# Reading the interface between a minibinder and DsrE

Our starting design is a 71-residue minibinder that lays its first strand alongside a strand of the putative sulfurtransferase DsrE. The following loop reaches toward a target helix, against which the binder's third helix also rests.

Target sequence: MAKLGILLTLGPFQFENWETASNVANAALDKGHEVQMFFYLDGVYNPIKCQTFPDWSVLPKDRFAELVKKGANIIACGVCVNARGLEKGKDYIDGVTVGGLPDFAQIMSEVDSLVTL

Starting design: SKKQFTFGSIPSNIEGLANMLEAAIEQLIESEEAKEEARERLKKILEDAENESEEETQQKLIELMVDVLLN

Folding the sequences together gives this model.
Amino acid sequence: MAKLGILLTLGPFQFENWETASNVANAALDKGHEVQMFFYLDGVYNPIKCQTFPDWSVLPKDRFAELVKKGANIIACGVCVNARGLEKGKDYIDGVTVGGLPDFAQIMSEVDSLVTL
Amino acid sequence: SKKQFTFGSIPSNIEGLANMLEAAIEQLIESEEAKEEARERLKKILEDAENESEEETQQKLIELMVDVLLN
């Protein structure tokens, strides 16, 4: 069992990095690894709950909700959240906590590998 | 001591995953023998893609990515 850290800095509006990041996280969890995830900069838009799309599309909110259910630790940077006019209780799916750079520093100290997307 | 890997914009398709995986193999694996083994695994996945669904191919690429990132 290893510990995978994922720093996600790109948002879901112009980039598809959330999909690859969540696929990698999901596969790591299925292999019995631990996953710790930190949303930074525009990456804090990834777990917002009010997106809608035609019936056949998987949305970032759905992927990150499943990761939370599977035990991933997912933290969003509060400074970045505030700067973007987001509010956890209003805008976020359940299970994503709001933290800061000390929490990211803890993730970096604990994980065996860090991928930034 | 810890492995760190950064990659830019990634289209969520087989080409994007393969490009990310190539970069991860080059940056994260120290042994040239282990790099070549990972490259051959990647090549095999892509060769087999003609006979598999896109979803099966993507899953194999993702699983190899996890192995490269954590091994």

Every structure and binding outcome here is a computer prediction, with nothing measured. Each mutant is made from the current lead, the best design so far, and compared with it.

## 1. Leucine 70 to isoleucine

Binder Leu70, ending the third helix, touches target Ala2, Leu4 and His33. What happens with its isomer, isoleucine?

The substitution is predicted to be harmless, and the lead is unchanged. Ile70 loses Leu4 but keeps Ala2 and His33, so a similar hydrophobic volume seems sufficient.

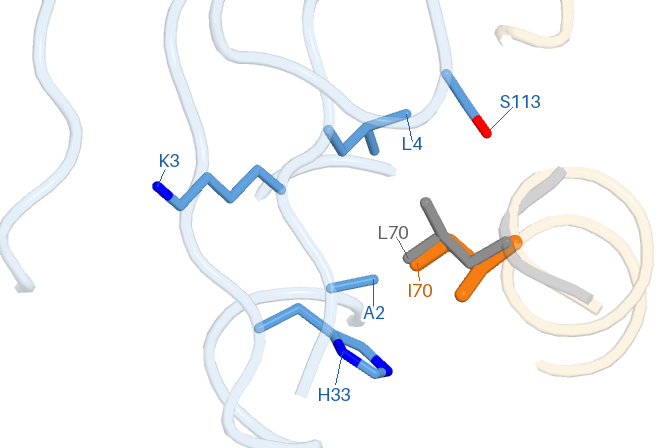
Leucine 70 (gray) to isoleucine (orange), with target Ala2, Leu4 and His33 in blue. These views use one predicted model apiece and draw its polar contacts as dashes; the text goes by what most predictions agree on, which may be fewer bonds.

## 2. Leucine 70 to lysine

How does lysine fare in that same place, among target Ala2, Leu4 and His33?

This mutant is far less likely to bind, by the model. Lys70 only grazes Ala2 and His33, and binder Val66 loses target Lys31. A charged tip probably suits this largely nonpolar site poorly.

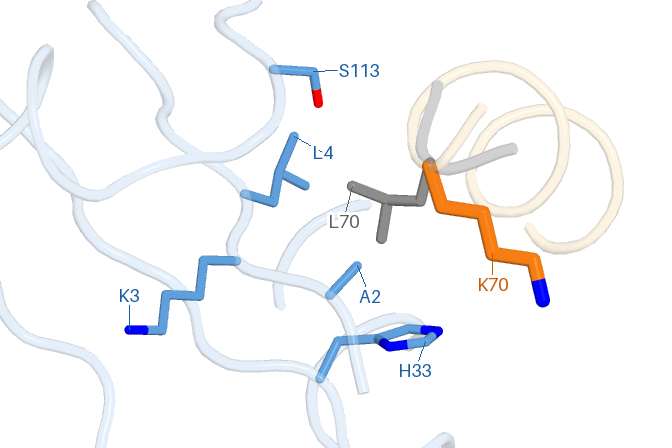
Leucine 70 to lysine, beside target Ala2, Leu4 and His33.

## 3. Lysine 3 to arginine

In the binder's strand, Lys3 forms backbone hydrogen bonds with target Asp112 and Leu114 and leans on Ser113. What does arginine do here?

The predicted effect is neutral, so lysine stays. Arg3 gives up Ser113 but preserves the backbone pairing, which presumably matters more.

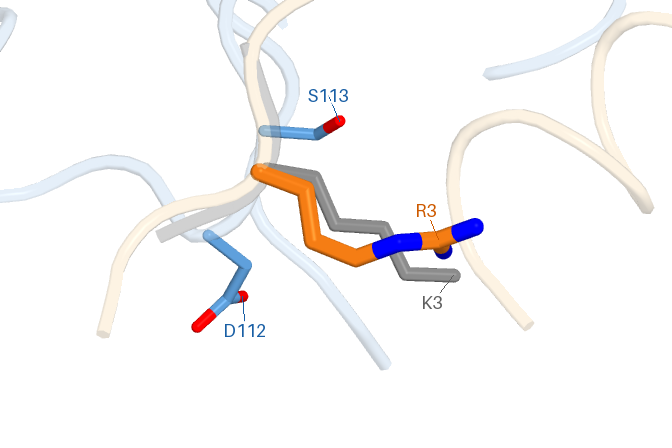
Lysine 3 to arginine, near target Asp112 and Ser113.

## 4. Serine 12 to histidine

Binder Ser12, in the loop, touches target Glu16 and Glu19, hydrogen-bonding to the former through its backbone and the latter through its hydroxyl. What follows from histidine?

It is expected to help, and this mutant becomes the current lead. His12 retains the backbone bond, lies against target Glu19, Thr20 and Asn23, and hydrogen-bonds to Thr20 and Asn23. The polar ring's longer reach likely outweighs losing the Glu19 bond and binder Ile10's contact with target Leu117.

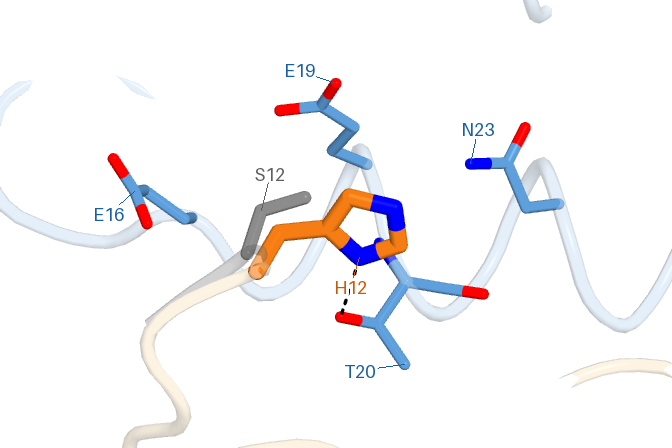
Serine 12 to histidine, with target Glu16, Glu19, Thr20 and Asn23.

## 5. Isoleucine 10 to serine

In the same loop, binder Ile10 rests on target Asn17 and Thr20, its backbone bonded to Asn17. How does small, polar serine compare?

Predicted binding is about the same, and isoleucine remains. Ser10 keeps only the backbone bond, suggesting that the side-chain contacts contribute little.

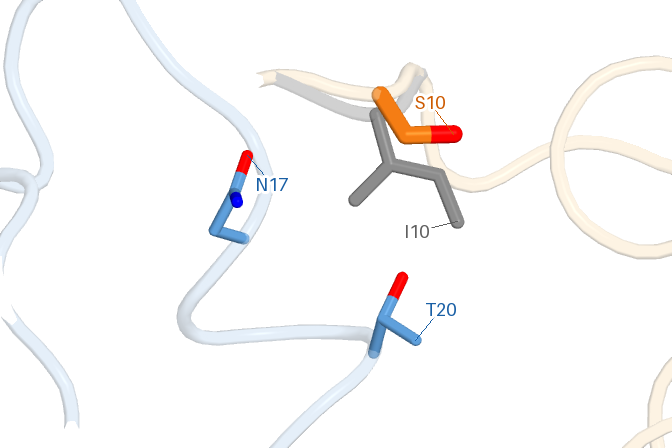
Isoleucine 10 to serine, beside target Asn17 and Thr20.

## 6. Valine 66 to leucine

From the third helix, binder Val66 meets target Val24, Ala27, Ala28 and Lys31. What comes of leucine's extra carbon?

The substitution is expected to hurt. Leu66 loses Val24, and the salt bridge from binder Asp67 to target Lys31 disappears. The longer side chain may disturb the close fit between the helices.

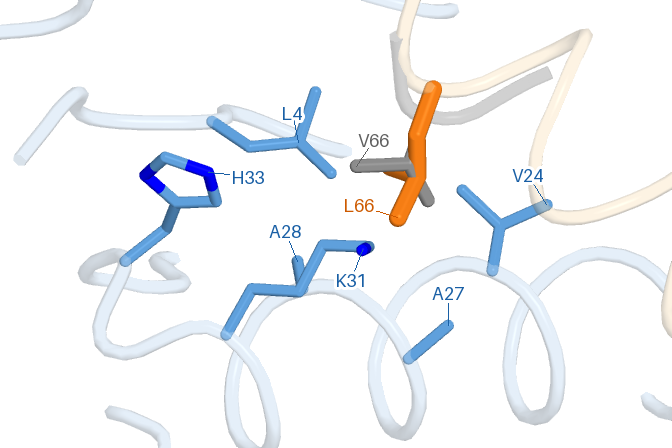
Valine 66 to leucine, facing target Val24, Ala27, Ala28 and Lys31.

## 7. Leucine 70 to tryptophan

Return to binder Leu70 and its target neighbors Ala2, Leu4 and His33. What would you expect of tryptophan?

The predicted effect is strongly negative. Trp70 keeps those neighbors and adds target Ala28, but binder Glu63 loses target Lys31, and binder Val66 loses target Val24. The bulky ring apparently fits at the expense of the rest of the helix.

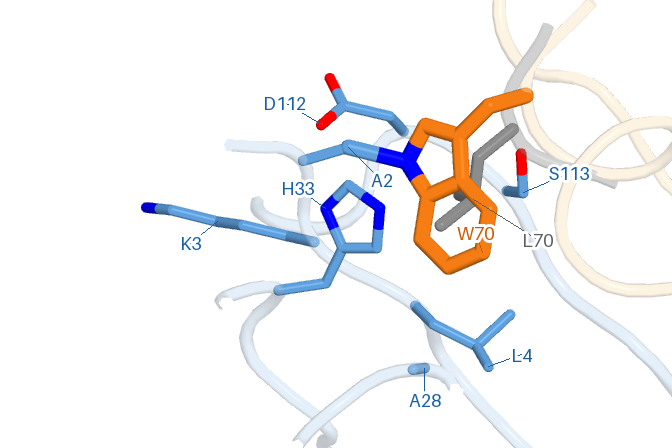
Leucine 70 to tryptophan, among target Ala2, Leu4, Ala28 and His33.

## 8. Phenylalanine 5 to asparagine

Binder Phe5 pairs through its strand backbone with target Leu114 and Thr116. Does a change to asparagine matter?

The mutant is a poorer predicted binder. The pairing survives, but other contacts shift: binder Phe7 gains target Val115 and Leu117, while binder Ile10 stops resting on target Asn17 and Thr20. Perhaps the aromatic ring helps seat the strand and loop.

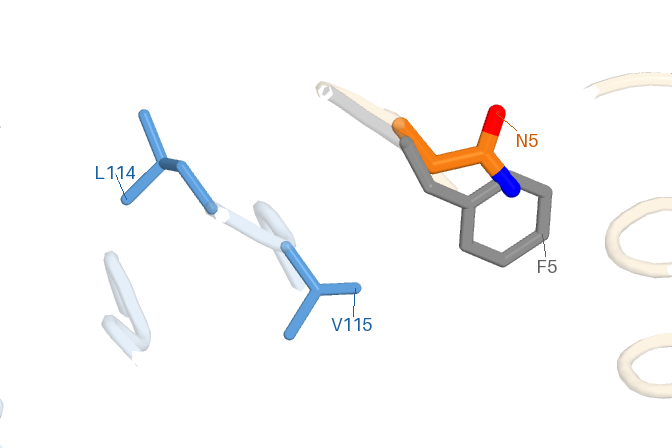
Phenylalanine 5 to asparagine, alongside target Leu114 and Val115.

## 9. Isoleucine 10 to valine

Suppose binder Ile10, against target Asn17 and Thr20, is shortened to valine. Which way does the prediction go?

The mutant is about as likely to bind, by the model, and the lead stands. Val10 keeps the same contacts; as with serine, side-chain size seems unimportant.

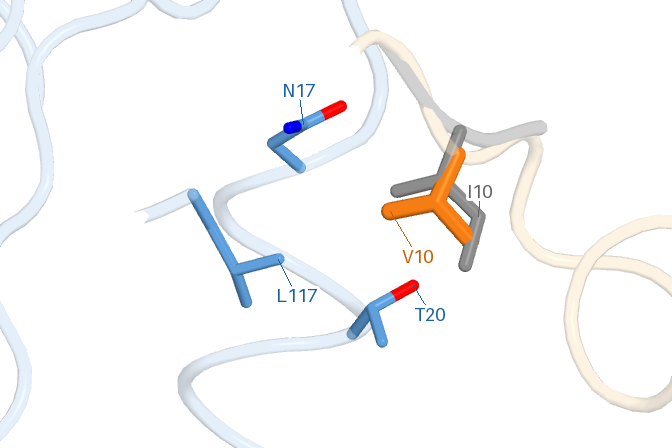
Isoleucine 10 to valine, near target Asn17, Thr20 and Leu117.

## 10. Serine 9 to proline

Ser9, in the binder's loop, touches target Phe15. What if it becomes proline?

The substitution is predicted to be helpful and joins His12 in the current lead. Pro9 contacts target Leu10 as well as Phe15. Its nonpolar ring plausibly suits this hydrophobic patch and may also steady the loop.

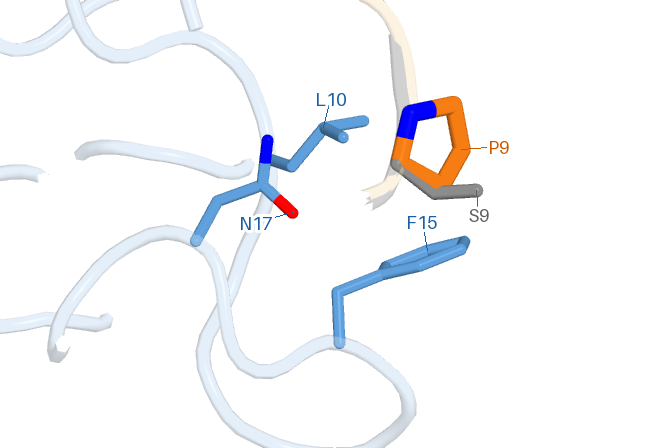
Serine 9 to proline, with target Leu10 and Phe15.

## 11. Phenylalanine 7 to tyrosine

Binder Phe7, in the strand, bonds backbone to backbone with target Thr116. What does tyrosine's hydroxyl change?

It is expected neither to help nor to hurt, so phenylalanine stays. Tyr7 makes the same bond, and its hydroxyl appears to find no target partner.

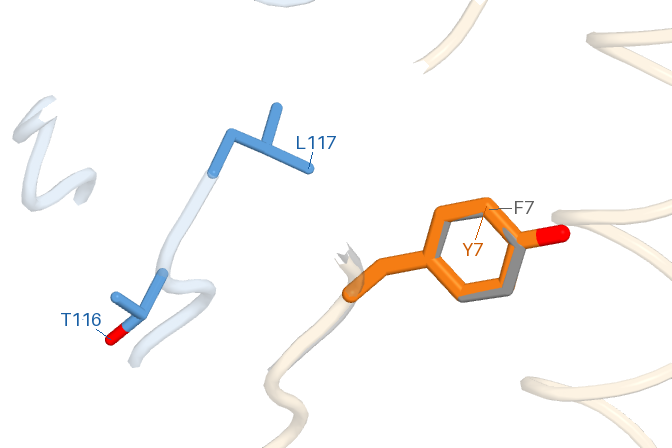
Phenylalanine 7 to tyrosine, beside target Thr116 and Leu117.

## 12. Lysine 2 to proline

Just before the strand, binder Lys2 now touches target Met108 and hydrogen-bonds to the backbones of Met108 and Val111. How does proline fare?

The predicted effect is positive, and the current lead takes on Pro2. Although those hydrogen bonds go, the ring nestles against target Met108, Val111 and Ser113. Compact, rigid packing may be worth more here than bonds from a flexible lysine.

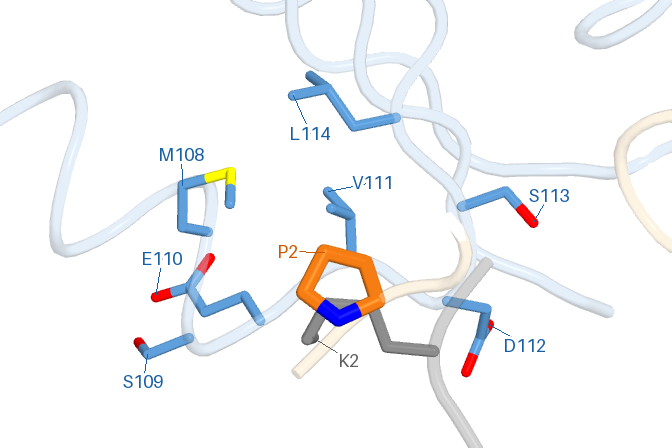
Lysine 2 to proline, near target Met108, Val111 and Ser113.

## 13. Glycine 8 to leucine

Binder Gly8 begins the loop after the strand, with a backbone hydrogen bond to target Asn17. What happens with leucine?

This substitution is predicted to be harmful. Leu8 reaches target Leu10 and Leu117, but the Asn17 bond goes, and binder Pro9 loses Leu10. Glycine probably allows a close-fitting loop shape that leucine cannot match.

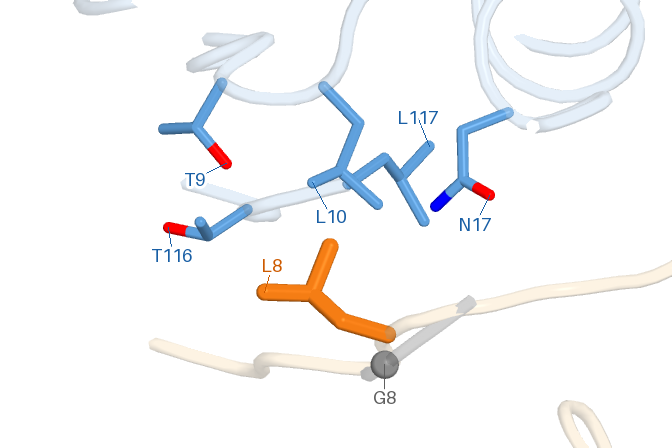
Glycine 8 to leucine, among target Leu10, Asn17 and Leu117.

## 14. Lysine 3 to asparagine

Binder Lys3 still pairs with target Asp112 and Leu114 and touches Ser113. Does uncharged asparagine make a difference?

The change is predicted to be harmless and is not carried forward. Like arginine, Asn3 keeps the backbone bonds without the Ser113 contact, so the positive charge looks dispensable.

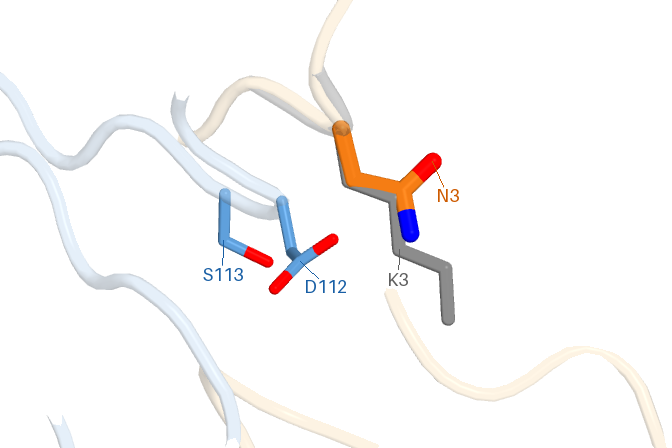
Lysine 3 to asparagine, beside target Asp112 and Ser113.

## 15. Isoleucine 62 to tryptophan

On the third helix, binder Ile62 sits against target Asn23 and Val24. How does tryptophan compare?

The mutant is a much poorer predicted binder. Trp62 adds target Thr20 and binder Phe7 gains contacts, yet binder Gly8 and Ile10 lose their backbone bonds to target Asn17, and Pro9 parts from target Leu10. The large ring likely displaces the loop.

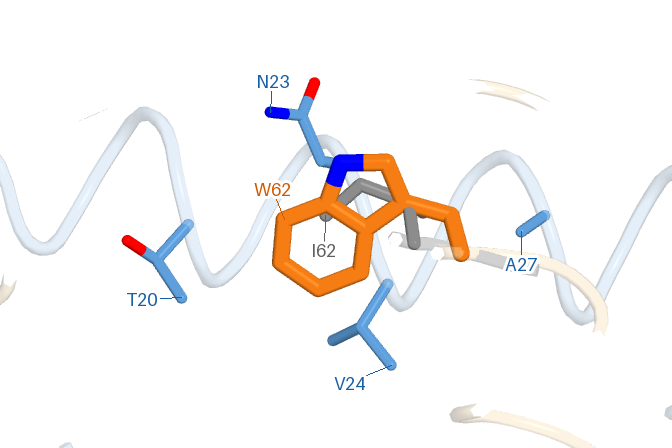
Isoleucine 62 to tryptophan, facing target Thr20, Asn23 and Val24.

## 16. Serine 31 to aspartate

Binder Ser31 lies in another loop, without lasting contact with the target. What does negatively charged aspartate do?

Predicted binding is essentially unchanged, and serine stays. Asp31 also finds no stable target partner, which probably explains the result.

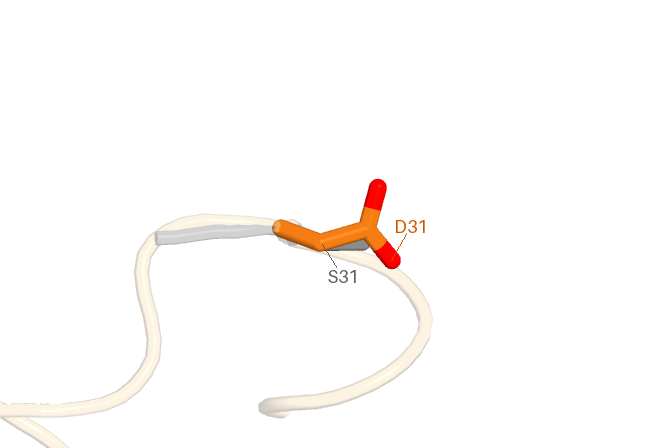
Serine 31 to aspartate, with no target residue close enough to draw.

## What does DsrE want from a binder?

The best design combines lysine 2 to proline, serine 9 to proline and serine 12 to histidine. It is a far better predicted binder than the start, with a confidently modelled interface.

Final design: SPKQFTFGPIPHNIEGLANMLEAAIEQLIESEEAKEEARERLKKILEDAENESEEETQQKLIELMVDVLLN

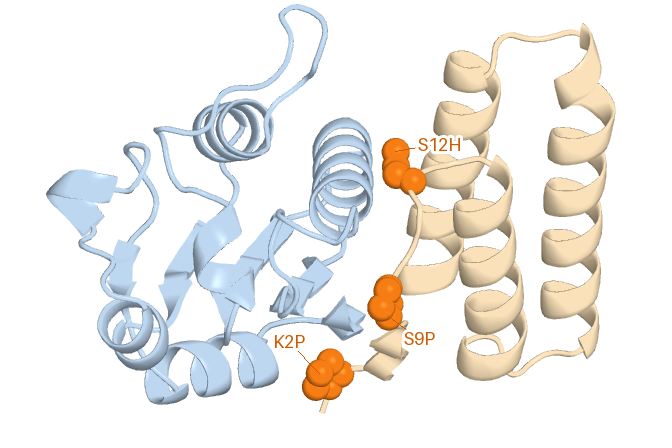
The final complex, with the target pale blue, the binder pale orange and side chains that differ from the start as orange spheres.

The predictions favor a binder strand whose positions 3, 5 and 7 pair with the backbone of target Asp112, Leu114 and Thr116, preceded by proline at 2. Positions 3 and 7 tolerate the substitutions tried, whereas position 5 prefers phenylalanine to asparagine.

In the binder's loop, they favor glycine at 8, proline at 9 against target Leu10 and Phe15, and histidine at 12 bonding to target Thr20 and Asn23. Backbone bonds to target Asn17 appear more valuable than the side chain at binder position 10.

Along the third helix, they favor moderately sized aliphatic residues: isoleucine at 62, valine at 66, and leucine or isoleucine at 70. They argue against lysine at 70, tryptophan at 62 or 70, and leucine at 8 or 66. On this surface, a bulkier hydrophobic side chain can gain contacts of its own while costing the binder others elsewhere.